Researcher: The target is the ribonuclease P protein component from the Parcubacteria group: MSPVIARLSGEHNFLNIYRHGRRFKTSVAQLAYLRLKSEPTRVAVVVSKKISNLATKRNLYKRRLWACLRQQRQLLPVKGYNVIITALPAIKNLTYQELNREIEGLIAKLK

The starting minibinder is: DKFEELVKIFKKVAKKEGYEVSEKELKKKASKAIKKYPKSIKKILKNYKEAYTFFDLFYFVDDDDD

Structure prediction before any mutation:
């Protein structure tokens, strides 16, 4: 299986997902996703300035989320989804292990 | 007119979803909606899902500094 998770980008793509897709929110993150027919699954990770004004902190949280996604890659559908994972403020209070468990739960929503 | 209605609906979205957002930021997002997506304004005002969609876009993805 591919070790690299394809990345989602572009404001139009995000708008399309928010408009036509489904959303699921926990205390620490939001999942938004849109089912596709045969396209490869693509993921965006979003950490806004509302989480931290420091770019170094935002990049840290983004890297931790990507690390969790890679660790859980076998659970991610290879095809059929555009996915946005958005950090919420409480994510700052999680250990890596807690974050990884949260991400596993979010990925499980993709069917 | 439409500006004030947009501020009110974005405030409603923020409250319902539990987001802490200042009045200044709500006004900024309303202005951005009018500037970037003028054709969508009537639908945003009439349809909560459309308002929620644009709120999330501006709140998470396109987060301008004050």
């Amino acid at each position: 299986m591919s070790p690299v998770i394809a990345r989602l980008s572009g404001e139009h793509n995000f708008l399309n997902i928010y408009r036509h897709g489904r959303r699921f929110k926990t205390s620490v993150a939001q999942l938004a996703y849109l089912r596709l027919k045969s396209e490869p699954t693509r993921v965006a990770v979003v950490v806004s300035k509302k989480i931290s004004n420091l770019a170094t902190k935002r990049n840290l949280y983004k890297r931790r989320l990507w690390a969790c996604l890679r660790q859980q890659r076998q659970l991610l559908p290879v095809k059929g989804y555009n996915v946005i994972i958005t950090a919420l403020p409480a994510i700052k209070n999680l250990t890596y292990q807690e974050l990884n468990r949260e991400i596993e739960g979010l990925i499980a929503k993709l069917k | 007119d439409k500006f004030e209605e947009l501020v009110k609906i974005f405030k409603k979205v923020a409250k319902k979803e539990g987001y802490e957002v200042s009045e200044k930021e709500l006004k900024k997002k309303a202005s951005k909606a009018i500037k970037k997506y003028p054709k969508s304004i009537k639908k945003i005002l009439k349809n909560y899902k459309e308002a929620y969609t644009f709120f999330d876009l501006f709140y998470f993805v396109d987060d301008d500094d004050d």

Modeller: All structures and binding outcomes here are computer predictions, not measurements.

Researcher: With Y52E and L57Y, would the binder hold the target more firmly?

Modeller: No, less firmly, by prediction. In the parent sequence, Tyr52 rests on target Arg23 and Leu57 on target Glu11, both from binder helix 4. The variant has no reliable pose, so neither mutation can be singled out.

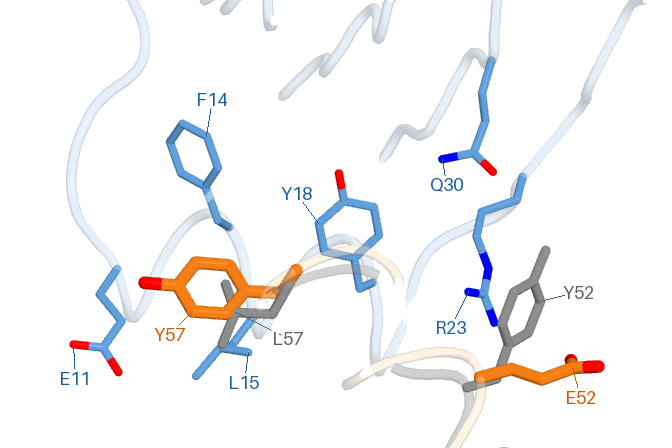
L57Y and Y52E near target Glu11, Tyr18 and Arg23, with old side chains gray, new ones orange and target residues blue. In every panel, a dashed line is a polar contact in that particular model; the text goes by what most predictions agree on, which may be fewer bonds.

Researcher: Weaker or stronger with Y59W and D63Q?

Modeller: Predicted to be far weaker. Binder Tyr59 lies against target Lys50, while binder Asp63 grazes the same loop. Tryptophan may be too bulky there, or the lost negative charge may matter, but the new placement is uncertain.

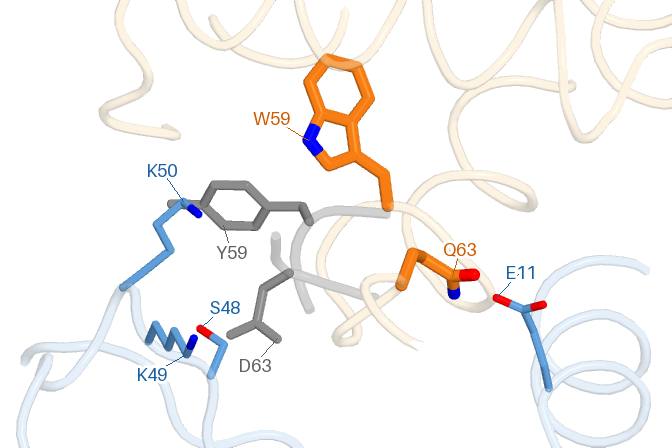
D63Q and Y59W, laid onto the earlier pose, near target Ser48, Lys49 and Lys50.

Researcher: Do E17D, E25R and F54Q make a gain-of-binding variant?

Modeller: No, it loses predicted binding. Binder Glu17 and Glu25 form salt bridges with target Lys25 and Lys50, and binder Phe54 covers target Leu15. Shortening one acid, reversing the other's charge and removing a ring could each hurt; no dependable pose shows which.

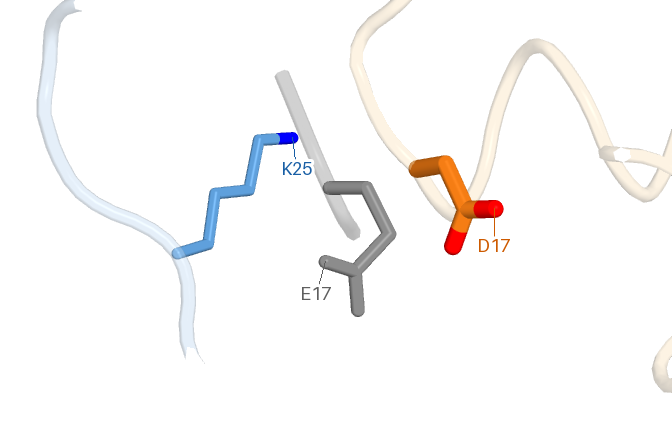
E17D beside target Lys25.

Researcher: After K36R, D56L and L57Y, does the binder attach better?

Modeller: Yes, it is predicted to, and this becomes the parent sequence. Binder Tyr57 reaches beyond target Glu11 to Phe14, Leu15 and Tyr18. Binder Leu56 stays on target Tyr18 and trades a salt bridge to Arg23 for packing, while binder position 36 loses its bridge to target Glu11. Broader nonpolar contact plausibly outweighs the lost ion pairs.

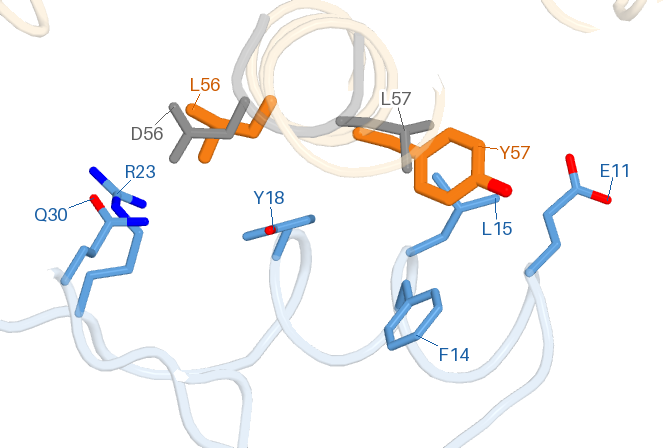
L57Y and D56L against target Glu11, Phe14, Leu15, Tyr18 and Arg23.

Researcher: Would T53V and V61P give a firmer hold?

Modeller: No, a far looser one is predicted, with no trustworthy pose. Binder Thr53 sits on target Leu15, Tyr18 and Arg19, hydrogen-bonding to the Arg19 backbone, and binder Val61 meets target Phe14 and Tyr18. Proline could disrupt helix 4, though this step does not separate the mutations.

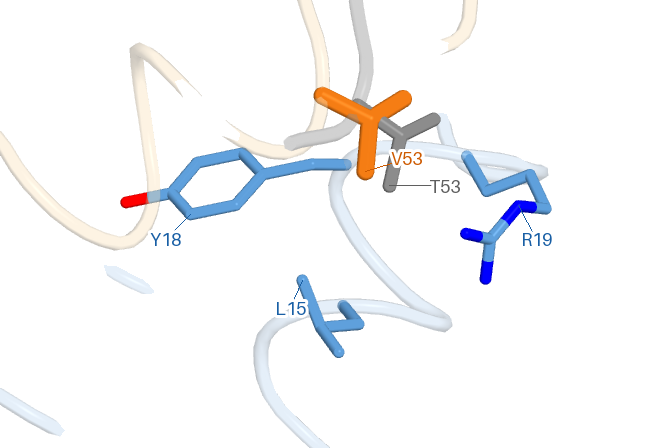
T53V near target Leu15, Tyr18 and Arg19.

Researcher: Weaker or stronger with Y19E, Y52Q, T53Y and V61F?

Modeller: Much weaker in the prediction. The binder gives up Tyr19, which hydrogen-bonds to target Gln30, and Tyr52, which leans on target Arg23. Large rings at 53 and 61 may also crowd the target helix, but the variant cannot be placed reliably.

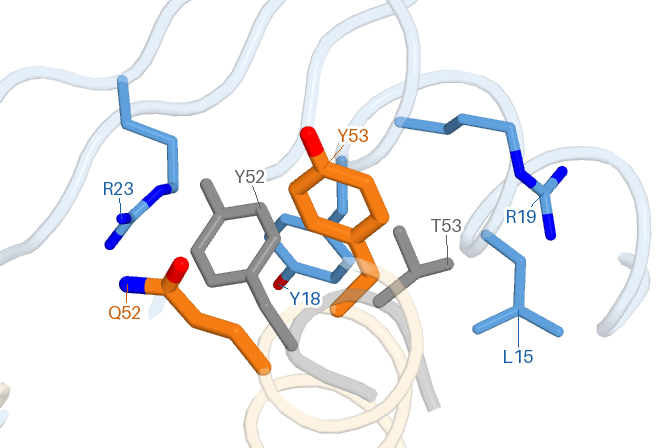
T53Y and Y52Q near target Leu15, Tyr18, Arg19 and Arg23.

Researcher: Should G18Y with T53I count as a gain of binding?

Modeller: No, a large loss is predicted. Binder Gly18, in a loop, only brushes target Lys25. Tyrosine might strain that loop, and isoleucine might be too large where binder Thr53 meets the target helix. Without a credible pose, both remain guesses.

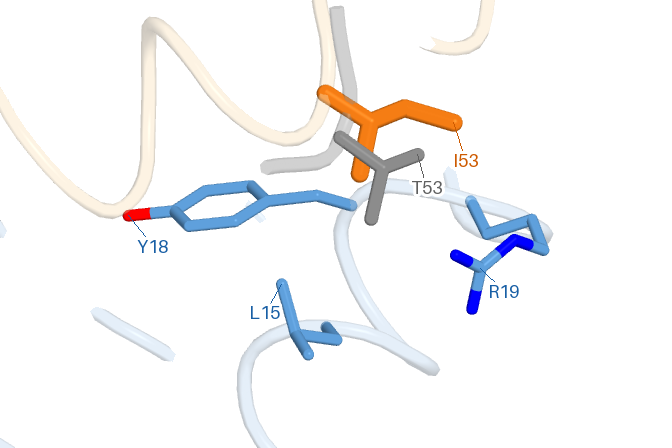
T53I near target Leu15, Tyr18 and Arg19.

Researcher: Does the binder attach better after Y52I and Y57K?

Modeller: No, it is predicted to attach far less well, in no definite pose. It loses the ring on target Arg23 and the ring spanning target Glu11, Phe14, Leu15 and Tyr18. Lysine probably suits that largely nonpolar patch poorly.

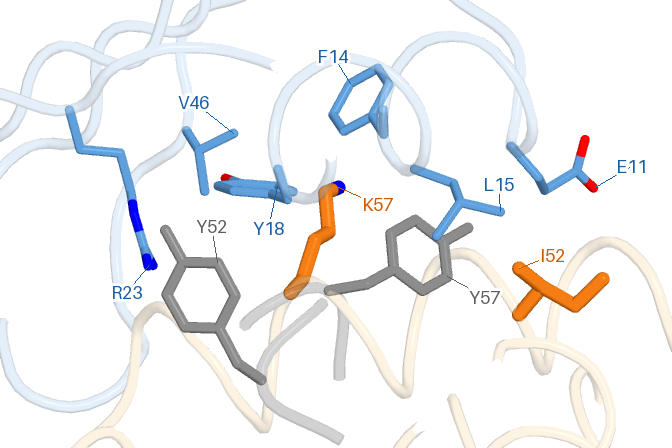
Y57K and Y52I near target Glu11, Phe14, Leu15, Tyr18 and Arg23.

Researcher: With Y37H, would it hold more firmly?

Modeller: Yes, more firmly in the model, and the mutation is kept. In this binder loop, tyrosine both hydrogen-bonds to target Glu11 and presses against it; histidine retains the hydrogen bond. A smaller polar ring seems sufficient, though the contacts do not explain the gain.

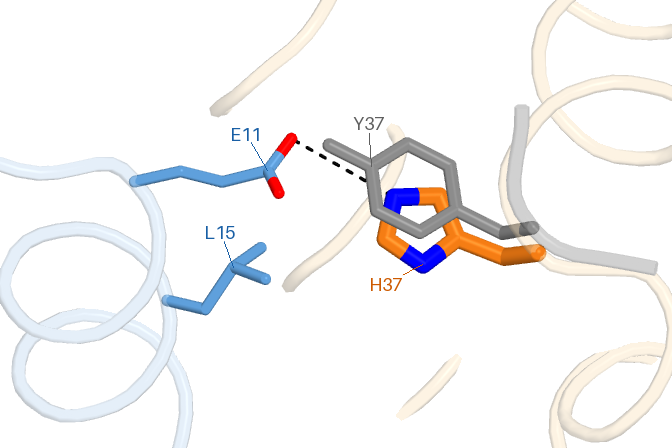
Y37H beside target Glu11 and Leu15.

Researcher: Weaker or stronger with K43T and D66Q?

Modeller: Stronger, as predicted here, and both carry forward. Neither position, in binder helix 3 and the tail, contacts the target consistently before or after. The effect may be indirect: binder Gly18 and Tyr19 now engage target Lys25, and binder Arg36 forms a salt bridge with target Glu11.

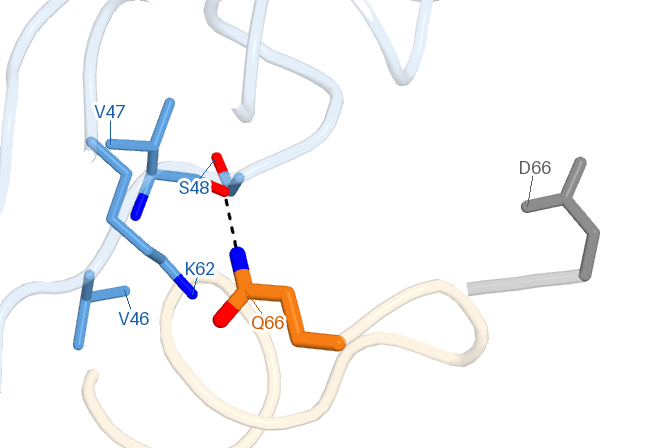
D66Q, with the old binder laid onto the new pose, near target Val46, Val47, Ser48 and Lys62.

Researcher: Is K27E, I34L, V61P and D62P a gain-of-binding combination?

Modeller: No, predicted binding falls sharply. Binder positions 27 and 34 stay off the interface. Binder Val61 contacts target Phe14, Tyr18 and Val46, whereas proline only skims Val46. Binder Pro62 picks up target Phe14, but consecutive prolines probably distort the end of helix 4.

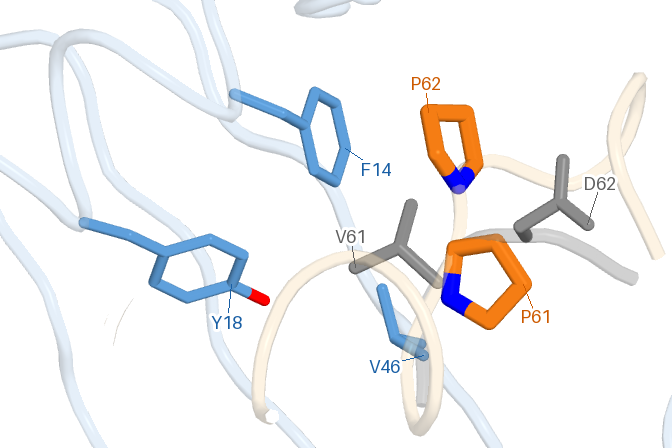
V61P and D62P near target Phe14, Tyr18 and Val46.

Researcher: After E17I, K49R, D65N and Q66I, is attachment better?

Modeller: No, it is computed to be far worse. Binder Glu17 loses its salt bridge to target Arg23, and binder Asp65 its bridges to target Lys49 and Arg58. Binder Arg49 gains hydrogen bonds to the target backbone but brings positive charge near target Arg23. New packing, including binder Ile66 on target Phe14, apparently cannot offset the poorer charge match.

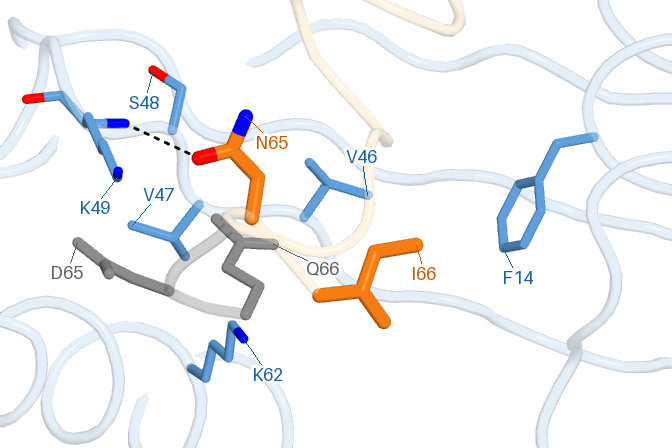
D65N and Q66I, with the old binder laid onto the new pose, near target Phe14, Val47, Ser48 and Lys49.

Researcher: Would S40K, T53V, F54Y and D64S tighten the hold?

Modeller: Yes, the predicted hold is firmer, and all four join the parent sequence. Binder Val53 keeps threonine's packing without its hydrogen bond, so that bond appears dispensable. Binder Tyr54 stays on target Leu15, and binder Lys40 makes no lasting contact. Binder Ser64 now meets target Ser48, while binder Asp63 pairs backbone to backbone with target Lys49. No single mutation can take the credit.

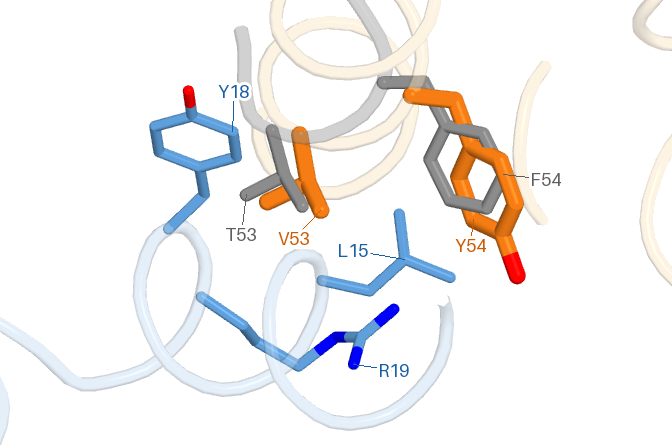
T53V and F54Y against target Leu15, Tyr18 and Arg19.

Researcher: Weaker or stronger with K29V?

Modeller: Stronger in the model, so it is kept. Lys29, on binder helix 2, sits near target Lys50, whereas valine makes no persistent contact. Removing that repulsion is the likely benefit. Binder Gly18 and Tyr19 also regain contacts with target Lys25 that lapse in the previous step.

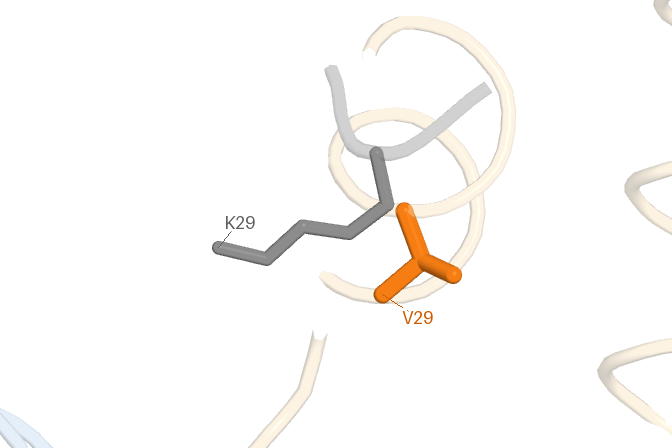
K29V, with no target residue close enough to be drawn.

Researcher: Is Y57H a gain-of-binding mutation?

Modeller: No, it brings a large predicted loss. Histidine keeps tyrosine's contacts with target Glu11, Phe14 and Leu15, even adding Tyr18 and a hydrogen bond to Glu11, so its own contacts do not explain this. Binder Phe60, Val61 and Asp63 each lose some packing, suggesting that the smaller ring seats helix 4 differently.

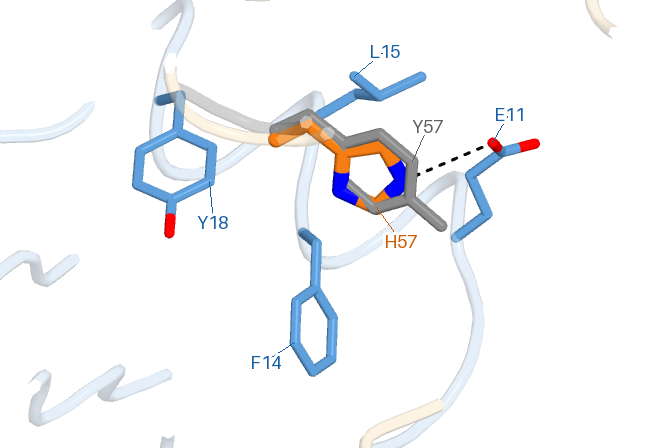
Y57H against target Glu11, Phe14, Leu15 and Tyr18.

Researcher: Does it attach better with E17Q, S64D and Q66D?

Modeller: No, less well, by prediction. Binder Gln17 reduces the salt bridge with target Arg23 to a hydrogen bond. Binder Asp64 leaves target Ser48, and binder Asp66 loses the contacts that glutamine by now makes with target Val45 and Val46. Extra acids may unsettle an already acidic tail, even beside a basic surface.

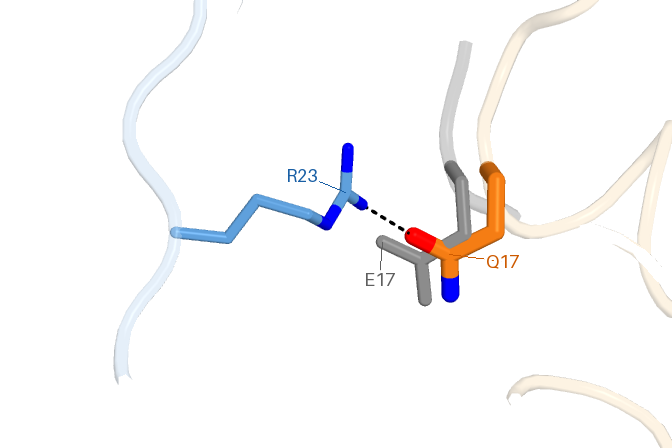
E17Q beside target Arg23.

Researcher: With V61P alone, would the binder hold more firmly?

Modeller: No, far less firmly in the prediction. Valine's packing against target Phe14 and Tyr18 disappears, and binder Tyr59 and Phe60 lose contacts with target Lys50. Proline cannot donate a helical hydrogen bond, so it probably deforms this segment, which could also account for the earlier losses involving V61P.

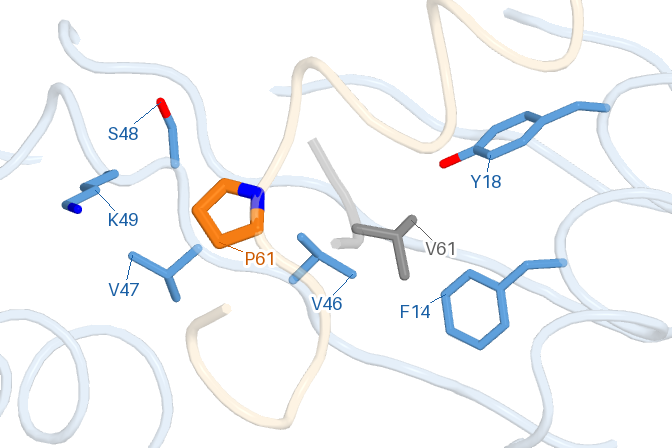
V61P near target Phe14, Tyr18, Val46, Ser48 and Lys49.

Researcher: Which design is best overall?

Modeller: The one from the K29V step, with a confidently modelled interface and far better predicted binding than the start. It carries K29V, K36R, Y37H, S40K, K43T, T53V, F54Y, D56L, L57Y, D64S and D66Q.

Its sequence is: DKFEELVKIFKKVAKKEGYEVSEKELKKVASKAIKRHPKKIKTILKNYKEAYVYFLYFYFVDDSDQ

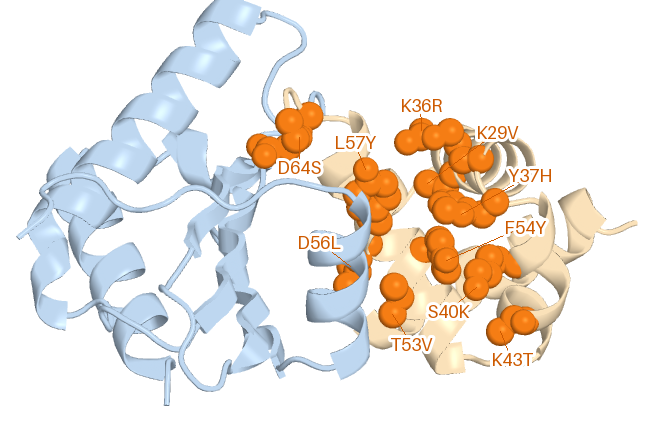
The whole final complex, with the target pale blue, the binder pale orange and side chains that differ from the start as orange spheres.

Researcher: What does this target want from a binder?

Modeller: The predictions favor a largely nonpolar helix against target Phe14, Leu15 and Tyr18. On the binder, that means compact side chains at 53 and 61, leucine at 56, an aromatic ring at 54 and tyrosine at 57. Flanking rings extend the contact: binder Tyr52 on target Arg23, and binder Tyr59 and Phe60 around target Lys50, Thr86 and Leu88.

Around this core, they favor binder acids at 17, 25, 50, 63 and 65 facing target Arg23, Lys50, Arg19 and Arg58, histidine at 37 for target Glu11, and neutral polar residues at 64 and 66, though most of these are never varied alone. They most clearly disfavor proline at 61, histidine at 57 and lysine at 29, near target Lys50. Bulk at 53 and loss of the acid at 17 also look unfavorable, on the evidence of combined mutations only.